Researcher: The target is an IPExxxVDY family protein from a Bacteroidota bacterium: MRKTKFIVDHELEASVIGLVSTLKDYKLAWNINQVFKIDLFMQPELRIELVKDTDLSITNYLYSTEFQQIRLIKNKSNEANSGYLIPELVNFDFFIMISGENDLSSDDPVFDKMHTIKGINYFQLIDVSKLKSKDNFIF

The starting design is an 83-residue minibinder: GPEEIAREFLDKQIQAYPLPAEEAALLREAYDIVVDIAPRFTEEEVRELLREVKERLGEFMETGDSDALKEGVRELRELRARL

Here is the predicted structure of the unmutated complex.
Amino acid sequence: MRKTKFIVDHELEASVIGLVSTLKDYKLAWNINQVFKIDLFMQPELRIELVKDTDLSITNYLYSTEFQQIRLIKNKSNEANSGYLIPELVNFDFFIMISGENDLSSDDPVFDKMHTIKGINYFQLIDVSKLKSKDNFIF
Amino acid sequence: GPEEIAREFLDKQIQAYPLPAEEAALLREAYDIVVDIAPRFTEEEVRELLREVKERLGEFMETGDSDALKEGVRELRELRARL
Repeated sequence: MRKTKFIVDHELEASVIGLVSTLKDYKLAWNINQVFKIDLFMQPELRIELVKDTDLSITNYLYSTEFQQIRLIKNKSNEANSGYLIPELVNFDFFIMISGENDLSSDDPVFDKMHTIKGINYFQLIDVSKLKSKDNFIF
Repeated sequence: GPEEIAREFLDKQIQAYPLPAEEAALLREAYDIVVDIAPRFTEEEVRELLREVKERLGEFMETGDSDALKEGVRELRELRARL
């Protein structure tokens, strides 16, 4: 089955938080799990075919409930010389994607918890609508 | 029952984090011992053993030092030997 969702012309229905962190992905996932009391689990790498023979292989973790999905996604591809999931945001090492019933604003309580996660140097709610590569978030 | 609790926890935790090889093996052994001895314990006692293993994993996550996991495995080997 292709990675492309069946909802082709719809906007991404997820909030995205960019993270700057030098942690290994499994340590970051552990820290997130402790603070949010969730269970992010490593998934098979996301294989994303881009234009001009560029393939991305992206580390990802998933926590899923009936009402919500939370992903931790690495921006830089694991393939040598293949680039980034979101090239216009190379300064972000990871993204947290929250899909489901959440519409995040800058005053959402989730950001109070984000400040307590060890190893996150900086985070920012991303305005996905302004990204040229926004469709790369659709799995 | 207690064995089912231990086995469900093992299946989840082994796949959750791609630890470096030595630490993955230590974590695997710790959980395998808990599964092995689980029938000798109540469900609550097994949950306590699993919580202790998870605490050792957290120490490794904080420090990067596998000694916490090695101590957890050693303690479980000793517990099993007394049964």

Where do they meet?

Modeller: The site spans the target's helical Y26, K27, A29, W30 and N33, its loop residues D39 to M42 and K118, and Y61 on a strand. The binder reaches it with its first helix, the following loop at positions 17 to 20, and its third helix. Every structure and outcome here is computed, and none is measured.

Researcher: Does the mutant with P20I and M61W do anything to predicted binding?

Modeller: Yes, it weakens it. In the starting design, the binder's P20 lies against target Y26, and its M61 against Y26, K27 and W30. The mutant cannot be placed reliably. A rigid tryptophan may not fit where methionine does, or the loop may need its proline.

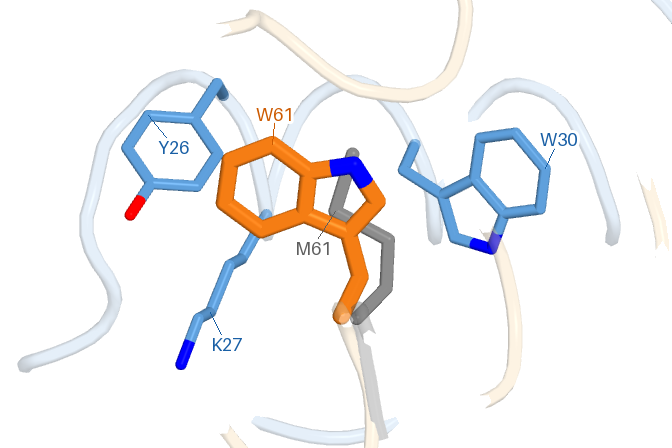
M61W, laid onto the earlier design's pose, with the old side chain gray, the new one orange and target Y26, K27 and W30 blue. These views use one predicted model apiece and draw its polar contacts as dashes; the discussion ignores those that don't recur across predictions.

Researcher: What is the net effect of A16H, in the first helix?

Modeller: Essentially none is predicted. Like alanine, the histidine touches target F41 and keeps a backbone-to-backbone hydrogen bond with M42. It also hydrogen-bonds to target D39, which gains a salt bridge from binder K12. These additions bring no clear benefit, so the starting design remains the current lead.

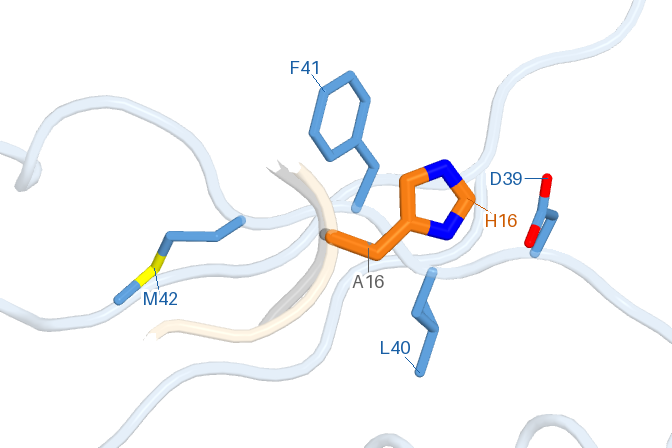
A16H with target D39, L40, F41 and M42.

Researcher: Tighter or looser in the model after G64D?

Modeller: Tighter, by prediction. Glycine, in the loop after the binder's third helix, only grazes target K27. Aspartate forms a salt bridge with that lysine, which probably explains the gain. This mutant becomes the current lead.

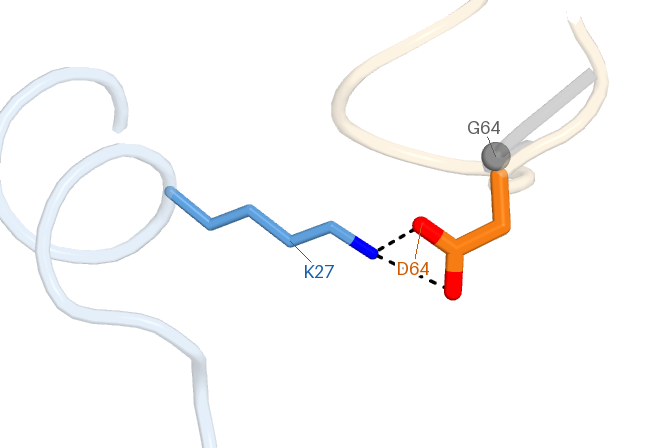
G64D with target K27.

Researcher: Is the mutant with K12Q and L19K a worse predicted binder than the current lead?

Modeller: Yes, it is predicted to be far worse. Binder K12 rests on target F41 and L19 on Y26, whereas the mutant has no dependable pose. Putting a charge where leucine covers an aromatic ring could be costly, as could losing one near the target's acidic D39.

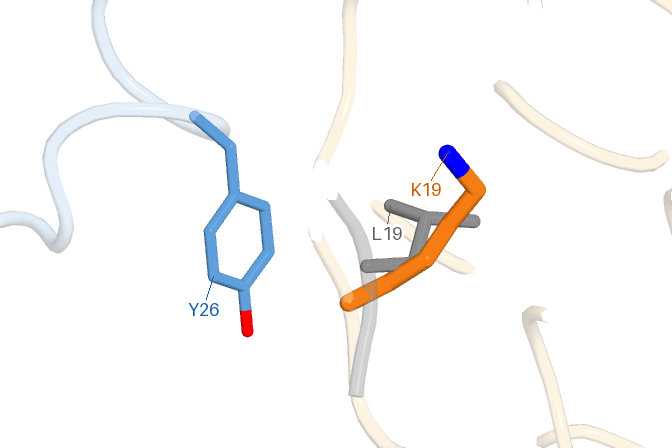
L19K with target Y26.

Researcher: If A16S and L57E were the only differences, would modelled binding stay the same?

Modeller: No, it is expected to fall sharply. Binder A16 sits against target F41, and L57, in the third helix, against W30. The mutant's position is uncertain. I suspect the carboxylate, since it is a poor substitute for leucine against a tryptophan ring, but the serine could contribute.

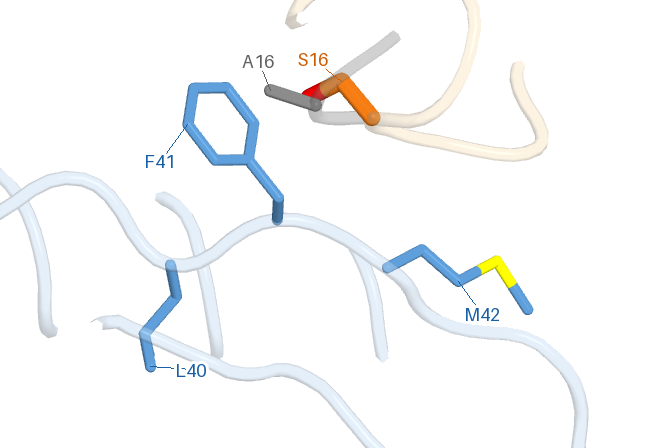
A16S with target L40, F41 and M42.

Researcher: Can you tell me whether A16Y with P18M damages the interface?

Modeller: Yes, predicted binding suffers. Tyrosine keeps alanine's contacts with target F41 and M42 and adds D39, but binder K12 leaves F41. In the loop, P18 touches target Y26 and M42 in the current lead, while methionine reaches only M42. Reduced aromatic contact or a floppier loop may be responsible.

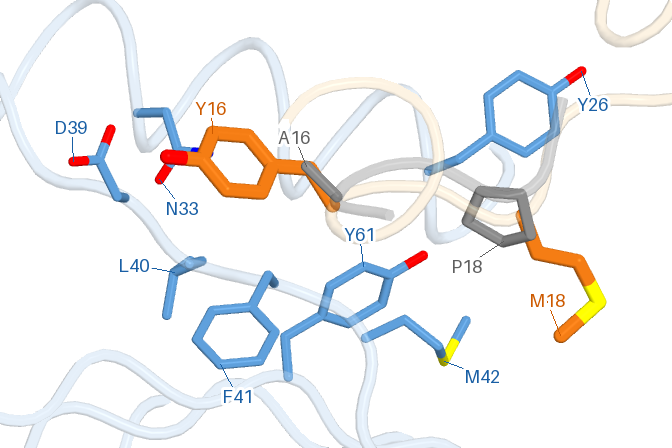
A16Y and P18M with target Y26, N33, D39, L40, F41, M42 and Y61.

Researcher: Does G58I change predicted binding at all?

Modeller: Yes, it greatly weakens it. This glycine in the binder's third helix just brushes target W30, and with isoleucine no convincing pose emerges. The branched side chain may take up room that the tryptophan needs.

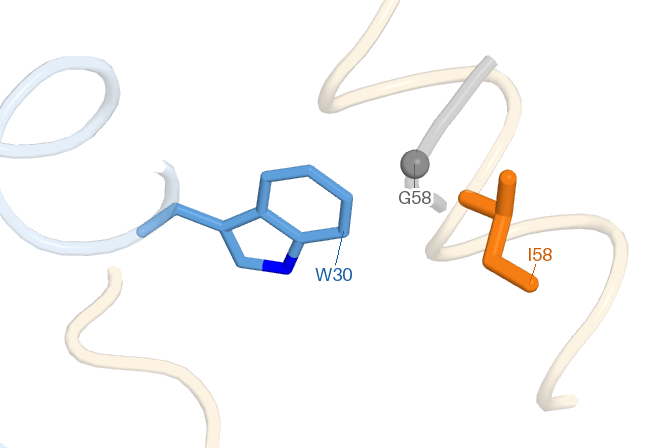
G58I with target W30.

Researcher: What is the net effect of G58F?

Modeller: A large predicted loss. Phenylalanine could in principle stack on target W30, but glycine's light touch again gives way to an uncertain pose. Both substitutions suggest that having no side chain lets this helix approach the ring closely.

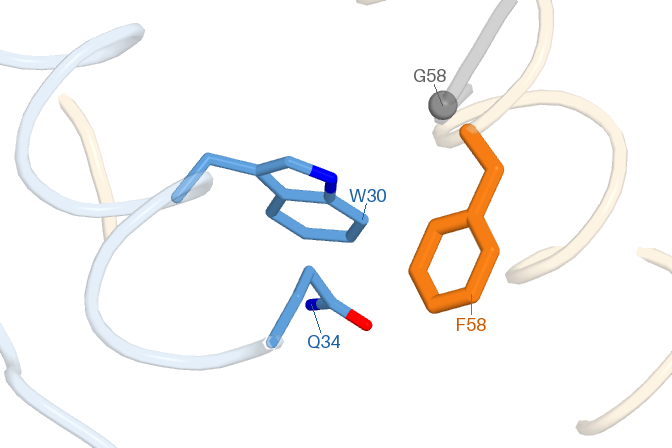
G58F with target W30 and Q34.

Researcher: Tighter or looser in the model with F60L and D64P?

Modeller: Much looser, by prediction. Binder F60 is marginally in contact with target Y26, and D64 pairs with K27. The mutant has no trustworthy placement. Proline cannot make that salt bridge and restricts the backbone, while leucine may alter how the helix packs. Their shares cannot be separated.

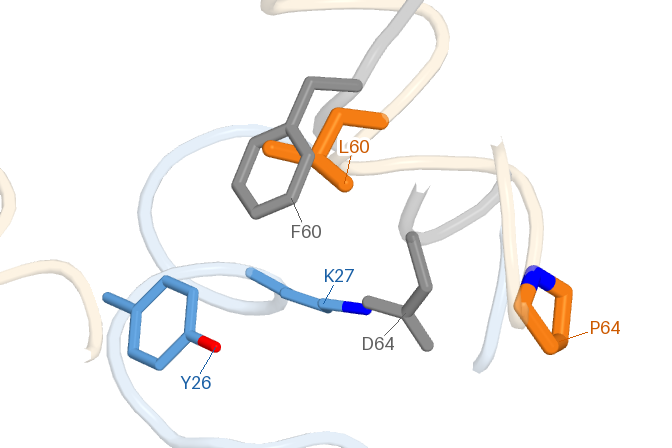
F60L and D64P with target Y26 and K27.

Researcher: Is M61R predicted to bind worse than the current lead?

Modeller: Yes, the prediction is far worse, and the pose is unresolved. The binder's methionine nestles among target Y26, K27 and W30. Arginine is also long and flexible, but it probably pays for putting a positive charge in a largely nonpolar spot beside a lysine.

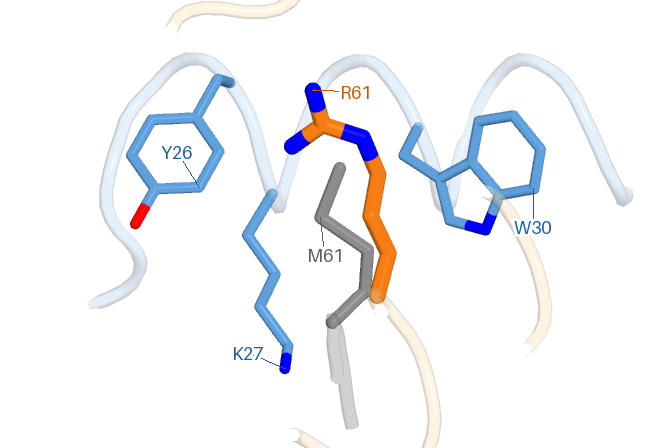
M61R with target Y26, K27 and W30.

Researcher: With only K12R and A16K changed, would modelled binding remain the same?

Modeller: No, it is expected to increase. Both first-helix positions keep their contact with target F41 and now form salt bridges with D39, and the backbone bond from position 16 to M42 survives. Binder Q15 also reaches F41, though P18 leaves Y26. Long basic side chains seem to suit an acid next to an aromatic ring, offering charge to one and a carbon stem to the other. The pair joins the current lead.

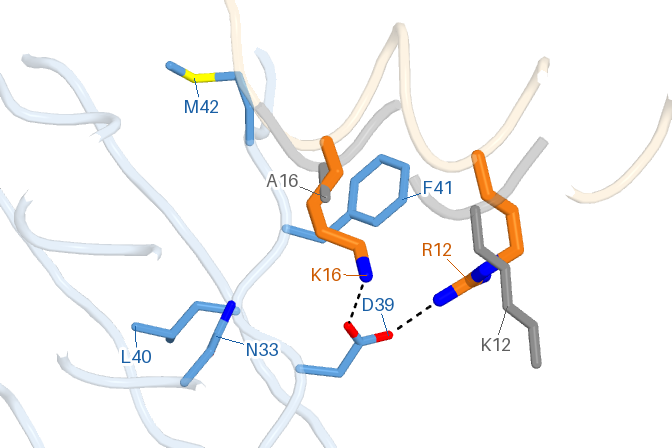
A16K and K12R with target N33, D39, L40, F41 and M42.

Researcher: Do R12Q and Y17T together damage the interface?

Modeller: Yes, predicted binding suffers badly, and the model cannot settle on a pose. Binder Y17 lies against target Y26, A29 and W30 and hydrogen-bonds to N33, a span that threonine is probably too short to cover. Glutamine also removes the charge that R12 offers target D39, so either edit may matter.

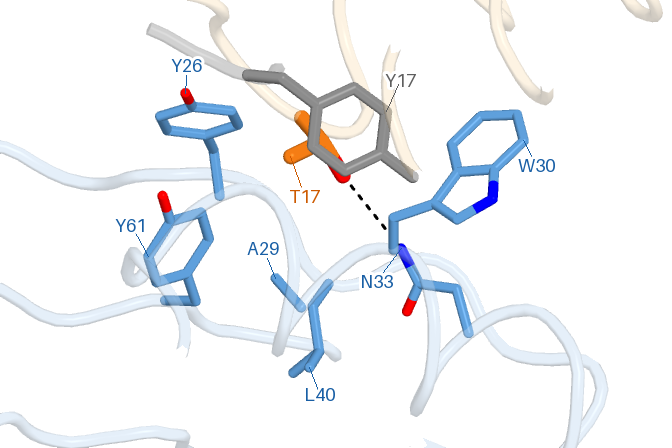
Y17T with target Y26, A29, W30, N33, L40 and Y61.

Researcher: Does P20L do anything to predicted binding?

Modeller: Yes, it weakens it severely. The binder's proline rests on target Y26, and the leucine mutant has no reliable pose. Being hydrophobic is apparently not enough here. Proline's ring may both fit the tyrosine and hold the loop in shape.

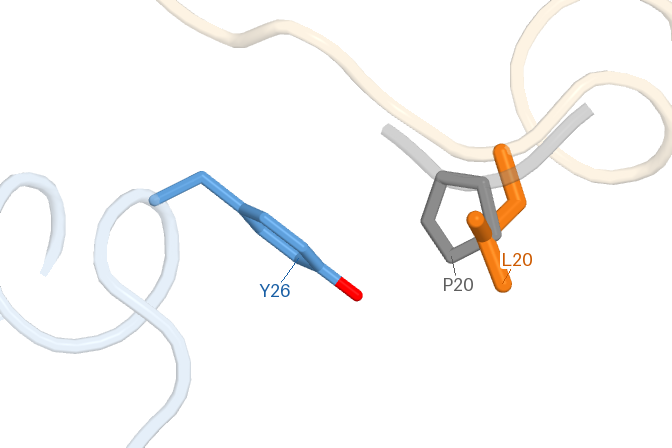
P20L with target Y26.

Researcher: What is the net effect of P20A with L57A?

Modeller: A large loss in predicted binding. Alanine 20 has no lasting contact with the target, where proline meets Y26. Alanine 57 still touches W30, but has less surface to offer than leucine. Binder P18 also loses target Y61. New contacts from binder K16, F60 and E62, to target D39, K27 and K118 respectively, apparently cannot make up for thinner aromatic packing.

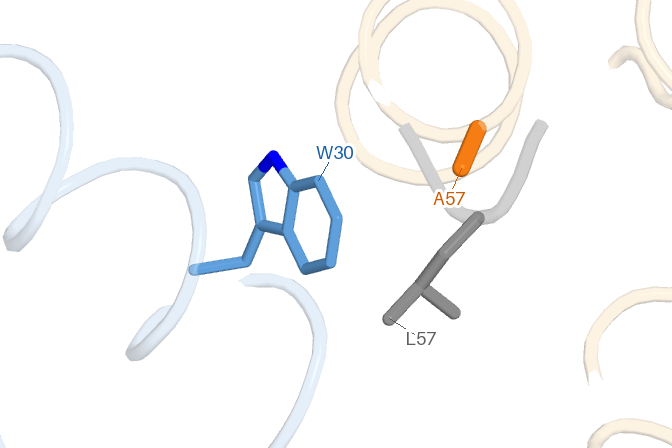
L57A with target W30.

Researcher: Tighter or looser in the model after Y17L and M61I?

Modeller: Looser, by prediction. Isoleucine keeps methionine's partners, target Y26, K27 and W30. Leucine touches target W30 and Y61 but gives up tyrosine's contacts with Y26 and A29 and its hydrogen bond to N33. Binder K16 gains packing on target D39, while Q15 leaves F41. The lost tyrosine looks the likelier cause, though the edits come together.

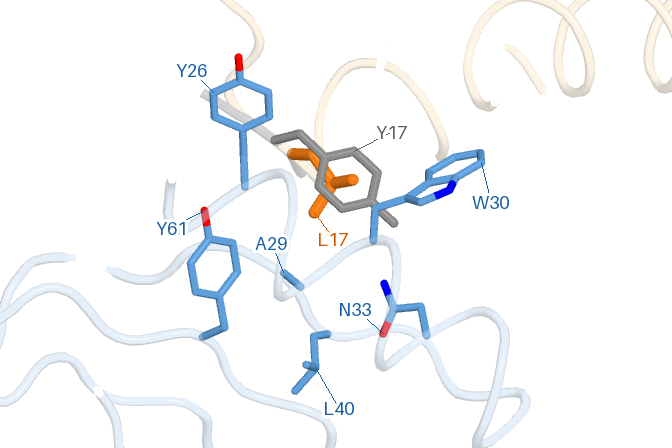
Y17L with target Y26, A29, W30, N33, L40 and Y61.

Researcher: Is the mutant with Q15R and E62D predicted to bind worse than the current lead?

Modeller: No, it is predicted to bind better, and it takes over as the current lead. Arginine lies on target F41 as glutamine does, and aspartate keeps glutamate's salt bridge with target K118. The partners are unchanged, so the contacts don't explain the gain.

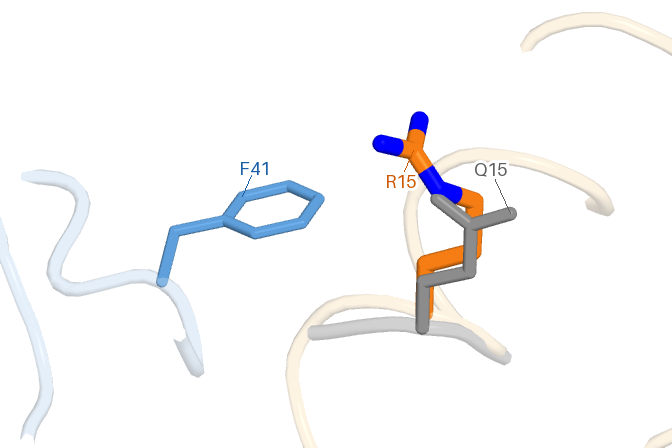
Q15R with target F41.

Researcher: If Y31R and K54Y were the only differences, would modelled binding stay the same?

Modeller: No, it is expected to rise. Position 31, in the binder's second helix, makes no persistent target contact with either residue. At 54, tyrosine keeps lysine's contact with target W30 and adds a hydrogen bond to Q34. A ring with a polar tip plausibly suits those neighbours, although an indirect effect of R31 is possible. Both edits are kept.

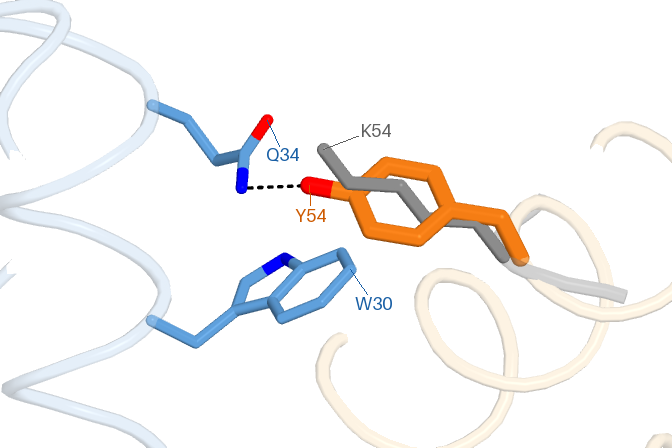
K54Y with target W30 and Q34.

Researcher: Which design comes out best overall?

Modeller: That last mutant, which carries K12R, Q15R, A16K, Y31R, K54Y, E62D and G64D. It is predicted to bind far better than the start, with a confidently modelled interface.

Its sequence is: GPEEIAREFLDRQIRKYPLPAEEAALLREARDIVVDIAPRFTEEEVRELLREVYERLGEFMDTDDSDALKEGVRELRELRARL

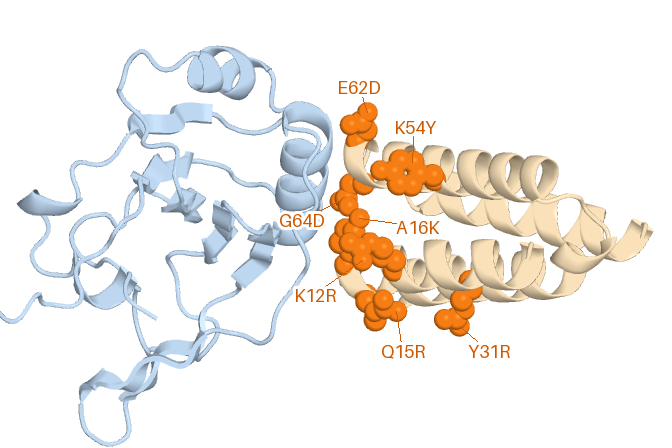
The whole final complex, with the target pale blue, the binder pale orange and the side chains that differ from the start as orange spheres.

Researcher: So what does this target want from a binder?

Modeller: The predictions favor close, mostly nonpolar packing on the target's Y26 and W30. On the binder, L19, P20, F60 and M61 cover Y26, while Y17, Y54, L57 and M61 surround W30, with glycine at 58 apparently leaving room. Tyrosines at 17 and 54 add hydrogen bonds to target N33 and Q34, and P18 meets target M42 and Y61.

Around that core, they favor complementary charges. Binder R12 and K16 pair with target D39 and join R15 on F41, while the backbone at 16 bonds to M42. Binder D62 and D64 face target K118 and K27.

The clearest things to avoid are bulk at 58, arginine at 61 and leucine in place of proline at 20. Paired edits also argue, less directly, against charges at 19 or 57, shrinking 17 or 57, replacing P18, and removing the charge at 12 or 64.